Variants of a minibinder against Staphylococcus aureus AgrA

The target was the HTH LytTR-type domain of accessory gene regulator protein A (AgrA) from Staphylococcus aureus.

Target sequence: IELKRGSNSVYVQYDDIMFFESSTKSHRLIAHLDNRQIEFYGNLKELSQLDDRFFRCHNSFVVNRHNIESIDSKERIVYFKNKEHCYASVRNVKKI

Starting binder sequence: GASEEEVKRVVEEAADNGDAELLHKIFRKLRRYFKSPPSLEIVRVYYDLDEESSKKKRQKLKKKLKKLVSEHPELLQDIIEEIQ

The two are predicted to dock like this:
Amino acid sequence: IELKRGSNSVYVQYDDIMFFESSTKSHRLIAHLDNRQIEFYGNLKELSQLDDRFFRCHNSFVVNRHNIESIDSKERIVYFKNKEHCYASVRNVKKI
Amino acid sequence: GASEEEVKRVVEEAADNGDAELLHKIFRKLRRYFKSPPSLEIVRVYYDLDEESSKKKRQKLKKKLKKLVSEHPELLQDIIEEIQ
Repeated sequence: IELKRGSNSVYVQYDDIMFFESSTKSHRLIAHLDNRQIEFYGNLKELSQLDDRFFRCHNSFVVNRHNIESIDSKERIVYFKNKEHCYASVRNVKKI
Repeated sequence: GASEEEVKRVVEEAADNGDAELLHKIFRKLRRYFKSPPSLEIVRVYYDLDEESSKKKRQKLKKKLKKLVSEHPELLQDIIEEIQ
């Protein structure tokens, strides 16, 4: 996948990514890799359509199912192999 | 860091004025810095608010967010100082 950053791009494998989240900056997202974060231009809906592993679990998050370590369904918290976490919406948590 | 009173004031004003950008900055940092049970609950309430479209439910979530922050202002003292 190409993560476009204006005049340059970063190329990463799908499973290098734990999850994507929205940035405070318009049209920008943050990709969470094992040990780094990459801000890039993108759209969460389009990312969720690239592959079945990418699931939109919340308006602000697209998770990579392959890198989920565990899910707390009661609190709707998704934990990743790199020890980060994000949140799932009520309507989507059971579909992860 | 910022005083406990300033933490409460900043969050209350941002929630009441609908300052989504400021709230996002605050609670994204909280999610990254702390993993204690109260911080996890606060951040979950923020992301519930972020996604909620119902005016009535949004108001209930704003009240809950302000209450939780007022119970644990120490979690946000350094975060609010960083942003200002």

All structures and effects on binding were computed predictions, not measurements.

For R28V+L40V+R44Y, the predicted change in binding was a large decrease from the starting design, the initial template. In binder helix 3, Leu40 had packed against target Ile77 and His85, and Arg44 had formed a salt bridge with target Glu75; Arg28 in helix 2 had made only glancing contact. The mutant could not be placed reliably on the target, leaving the cause unresolved.

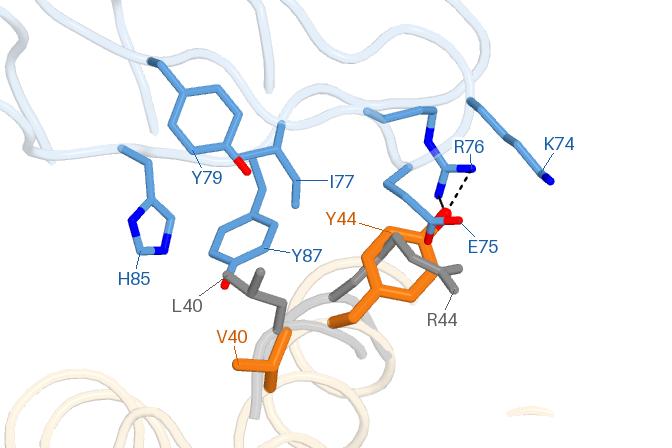
R44Y and L40V near target Glu75, Ile77, His85 and Tyr87, with old side chains gray, new ones orange and target residues blue. These views use one predicted model apiece and draw its polar contacts as dashes; the discussion ignores those that don't recur across predictions.

The H24K+R28H+E51D mutant was predicted to bind far more weakly. In binder helix 2, Lys24 gained hydrogen bonds to target Ser22 and Ser23. In helix 3, the shorter Asp51 kept a hydrogen bond to the backbone of target Asn59 but lost packing there. Binder Arg31 and Leu40 also lost packing, and no single change could be blamed.

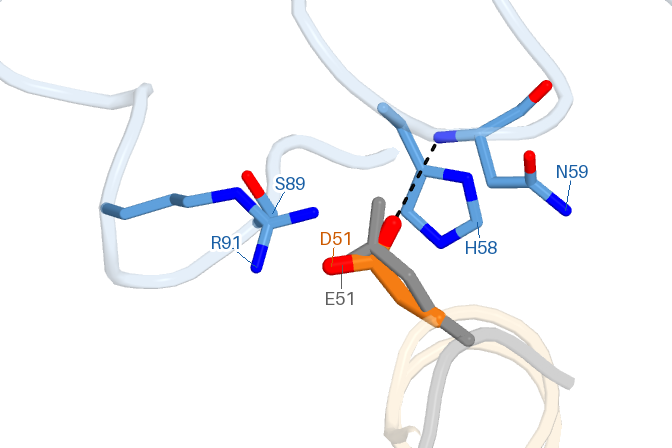
E51D beside target His58 and Asn59.

E21K+R32Q+D50E produced tighter predicted binding and became the template. Glu50 in binder helix 3 preserved the hydrogen bond to target Ser60. In helix 2, Lys21 only grazed target Thr24, and position 32 gave up its hydrogen bond to target Gln37 while Arg28 gained one. These modest shifts did not clearly explain the improvement.

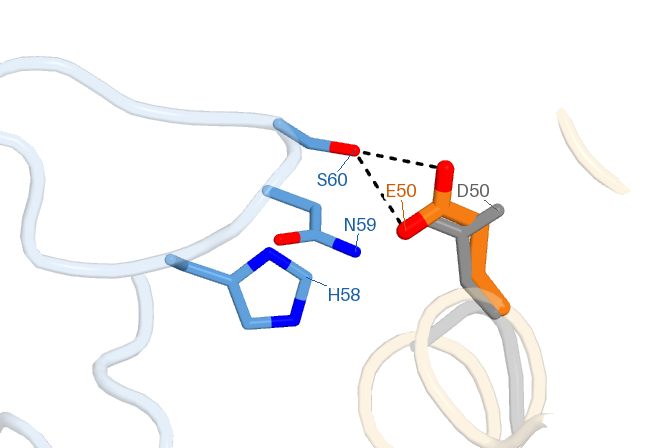
D50E beside target His58, Asn59 and Ser60.

When P37E+E51D+Q77L was introduced, the modelled complex was far weaker. Binder positions 37 and 77 made no lasting target contact before or after. Asp51 added a salt bridge to target Arg91, but binder Glu50 lost its bond to target Ser60, and Lys35 its packing on target His85.

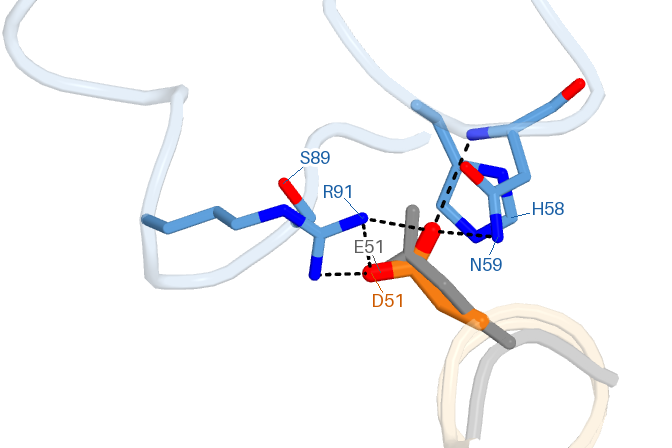
E51D with target His58, Asn59 and Arg91.

The predicted effect of R28N+F34Y+L40M was strongly detrimental. Binder Asn28 hydrogen-bonded to target Glu21, but lacked the salt bridge to it and the bond to target Gln37 that arginine made in the template. Met40 kept leucine's contacts and also reached target Tyr79, while loop residue 34 stayed off the interface. The lost charge pair may have contributed.

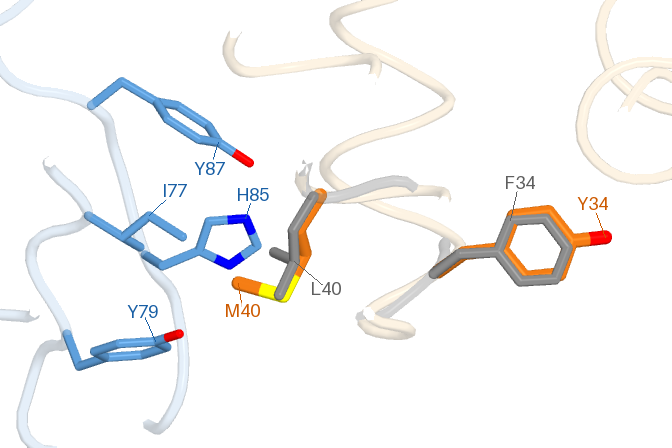
L40M and F34Y with target Ile77, Tyr79, His85 and Tyr87.

The K25T+F34S+E50Y mutant was a much weaker predicted binder than the template. Binder Tyr50 rested against target Ser60 without glutamate's hydrogen bond, perhaps a poor trade beside a small polar residue. Thr25 and Ser34 had little contact with the target, and binder His24, Arg28 and Lys35 each lost some packing.

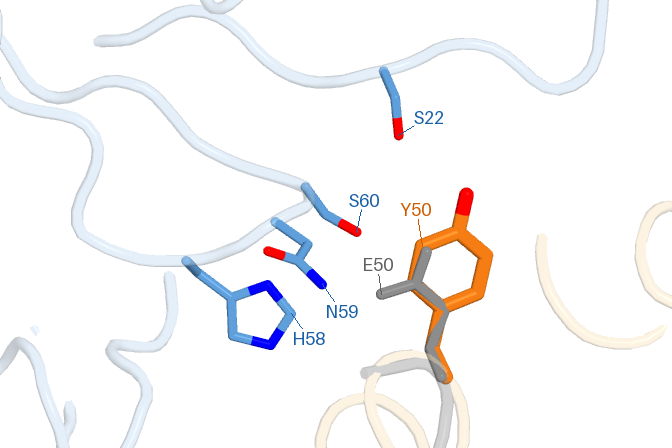
E50Y near target Ser22, His58, Asn59 and Ser60.

For R28S alone, the computed change in binding was a decrease. Binder Arg28 had formed a salt bridge with target Glu21 and a hydrogen bond with target Gln37. Serine, short and uncharged, made neither, which probably accounted for the loss.

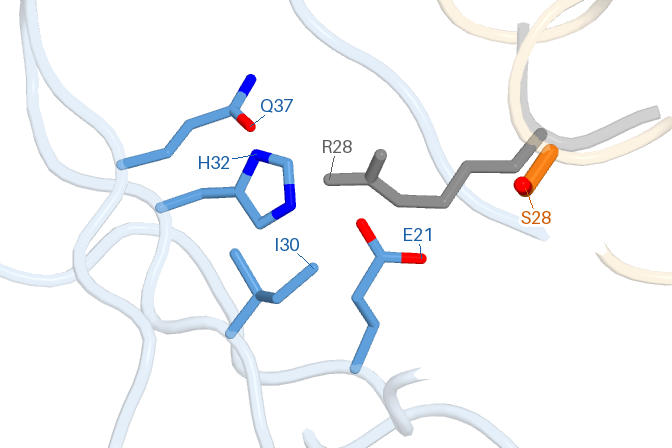
R28S with target Glu21, Ile30 and Gln37.

The D48E mutant, built from the same template, was predicted to be by far the weaker binder. This helix 3 residue kept its salt bridge to target Arg76, but binder Leu40 and Arg44 lost backbone hydrogen bonds with target Tyr87 and Glu75, respectively. The extra methylene may have displaced the helix, suggesting that length mattered even with charge conserved.

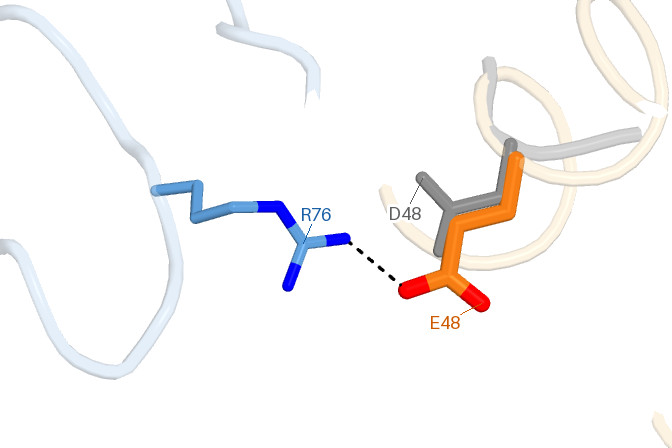
D48E beside target Arg76.

Q32S+E50K+E51L produced much weaker predicted binding, with no dependable placement on the target. Binder Gln32 had been marginal, whereas Glu50 and Glu51 had hydrogen-bonded to target Ser60 and Asn59. Removing both carboxylates plausibly released this target loop, although the changes were not separated.

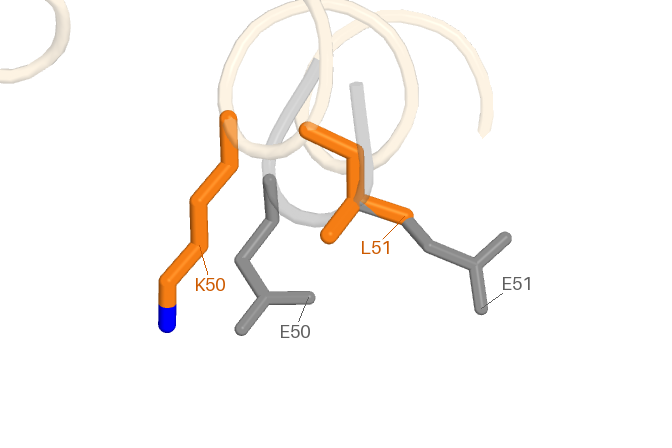
E51L and E50K, with the template laid onto the mutant's pose.

With K35V+R44K+E50I introduced, the predicted complex was far weaker. Binder Lys44 retained the salt bridge to target Glu75 but not arginine's hydrogen bond to its backbone. Nonpolar Ile50 exchanged the bond to target Ser60 for packing on target His58, and loop residue Val35 scarcely reached target His85. Either lost hydrogen bond could have mattered.

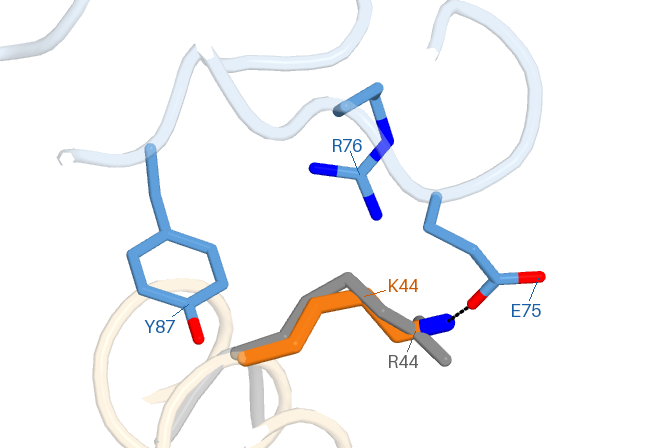
R44K with target Glu75, Arg76 and Tyr87.

The computed effect of K35T+E51D+R58K was slightly detrimental. Binder Thr35 largely withdrew from target His85, and position 58 in helix 4 remained outside the interface. Asp51 added a hydrogen bond to target Asn59 and a salt bridge to target Arg91, so extra polar contacts did not ensure a better design.

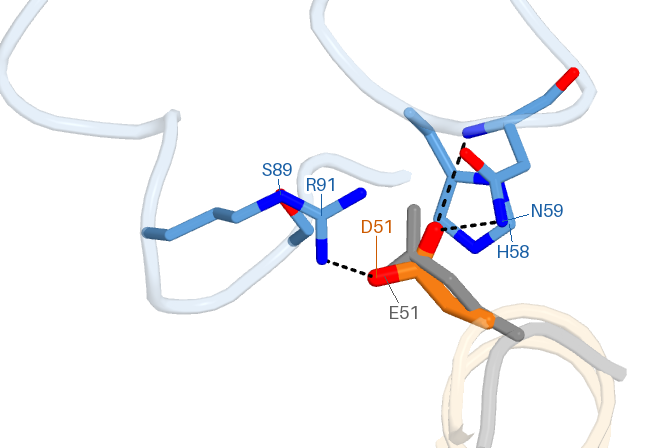
E51D near target Asn59, Ser89 and Arg91.

The H24K mutant was a slightly stronger predicted binder and became the template. Binder His24 had lain against target Ser23 and Thr24; the longer, flexible lysine kept both contacts and donated a hydrogen bond to target Ser22. This apparently outweighed binder Arg28 losing its salt bridge and hydrogen bond. The result suggested that the earlier loss with H24K+R28H+E51D involved the accompanying changes.

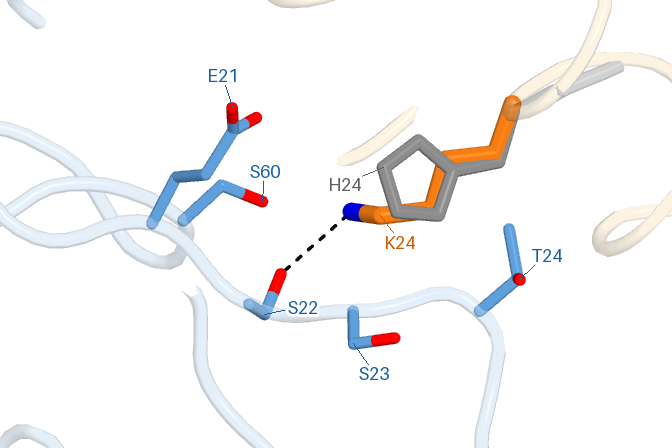
H24K beside target Ser22, Ser23 and Thr24.

For E51R, the predicted change in binding was a large decrease, and no reliable complex emerged. Binder Glu51 had fitted against target His58 and Asn59, hydrogen-bonding to the latter's backbone. A bulky cation probably could not take over that role, particularly near target Arg91.

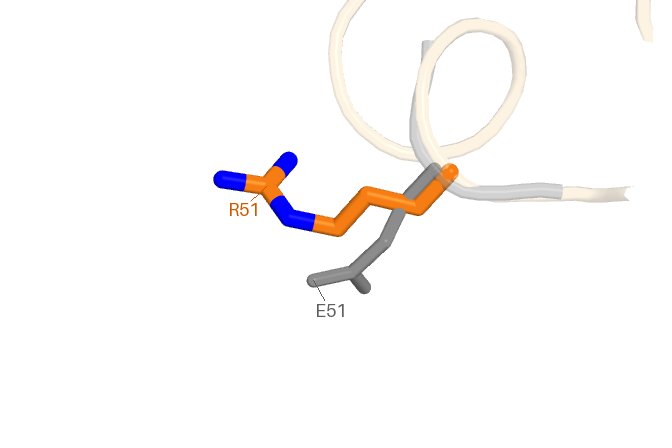
E51R, with the template laid onto the mutant's pose.

The R28S+S53D+K64E mutant was predicted to be neither clearly stronger nor weaker, and was not carried forward. None of the new side chains steadily touched the target. Binder Arg28 now only packed against target Glu21, which may explain why its removal seemed less costly than before, although the other changes might have compensated.

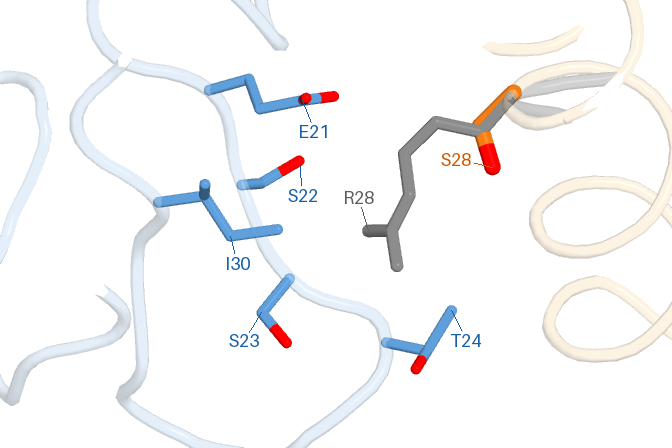
R28S with target Glu21, Thr24 and Ile30.

K24Q+K35Q+D48W produced far weaker modelled binding. Binder Trp48 lay against target Glu75 and Arg76 but could not reproduce aspartate's salt bridge. Gln24 kept the hydrogen bond to target Ser22 with less packing, and Gln35 only brushed target His85. Given the D48E result, bulk at position 48 was a likely contributor.

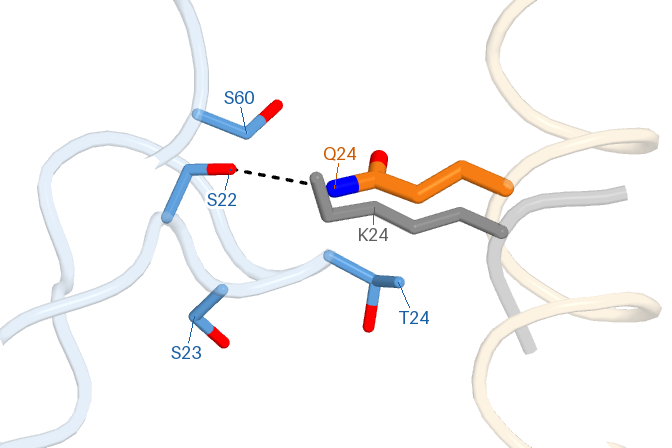
K24Q with target Ser22, Ser23, Thr24 and Ser60.

When K25M+K35S+P37E was introduced, predicted binding was about the same, and the template was retained. Met25 in binder helix 2 settled against target Thr24, which lysine had only grazed, while Ser35 lost most contact with target His85. Glu37 made no lasting contact. A small gain and loss may have cancelled.

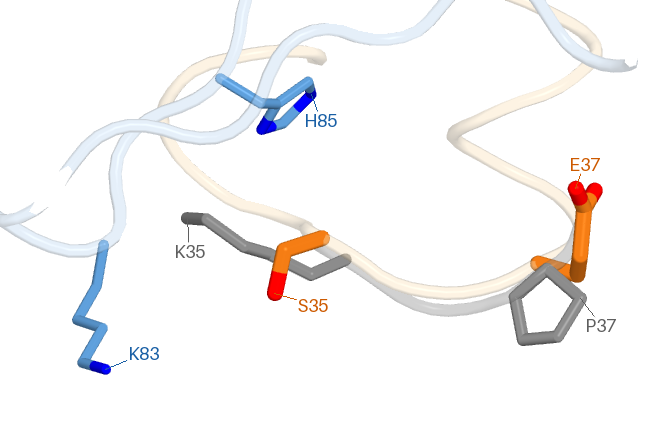
K35S and P37E with target Lys83 and His85.

The predicted effect of G18D+K25M+V43G was slightly favorable, and these changes were kept. Binder Met25 again packed against target Thr24, Gly43 in helix 3 gave up most of valine's contact with target Tyr87, and loop residue Asp18 stayed off the interface. Binder Arg28, Gln32 and Arg44 gained contacts with target Ile30, Gln37 and Arg76, respectively. The helices may have settled differently, but no single change could be credited.

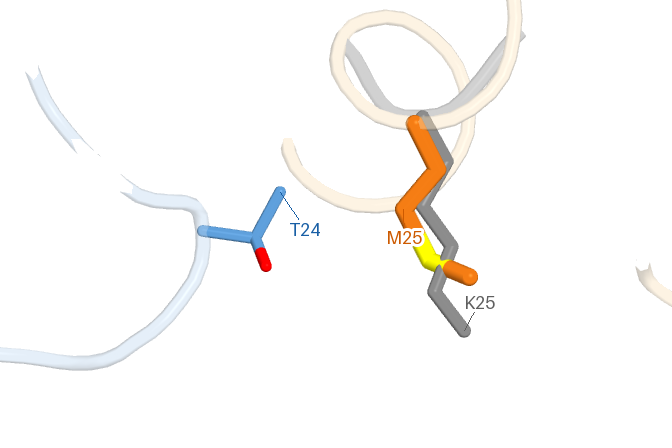
K25M beside target Thr24.

This mutant was the best overall, carrying G18D+E21K+H24K+K25M+R32Q+V43G+D50E. It had a confidently modelled interface and was predicted to bind far better than the starting design.

Final binder sequence: GASEEEVKRVVEEAADNDDAKLLKMIFRKLRQYFKSPPSLEIGRVYYDLEEESSKKKRQKLKKKLKKLVSEHPELLQDIIEEIQ

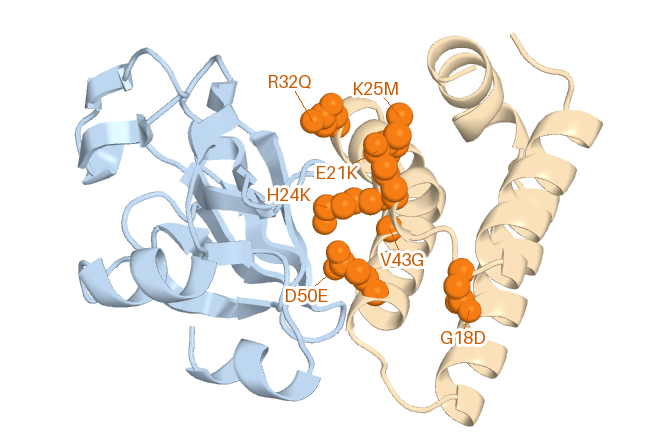
The final complex, with the target pale blue, the binder pale orange and side chains differing from the start as orange spheres.

Overall, the predictions favored acidic side chains of particular lengths on binder helix 3: Asp48 opposite target Arg76, Glu51 at target His58 and Asn59, and, less certainly, Glu50 at target Ser60. Binder Arg31 and Arg44 supplied positive partners for target Glu21 and Glu75. Aliphatic Leu40 and aromatic Tyr47 helped cover the target strand surface of Phe61, Ile77, His85 and Tyr87. Binder Arg31 and Tyr47 were never varied, however, and Leu40 and Arg44 only in combinations.

On binder helix 2, the predictions favored a long hydrogen-bond donor, Lys24, at target Ser22, accepted Met25 against target Thr24, and preferred Arg28 to serine where it paired with target Glu21. Smaller side chains could be tolerated at binder positions 35 and 43. The predictions argued most directly against lengthening Asp48 or placing arginine at position 51 and, from combined changes only, against replacing the acid at position 50.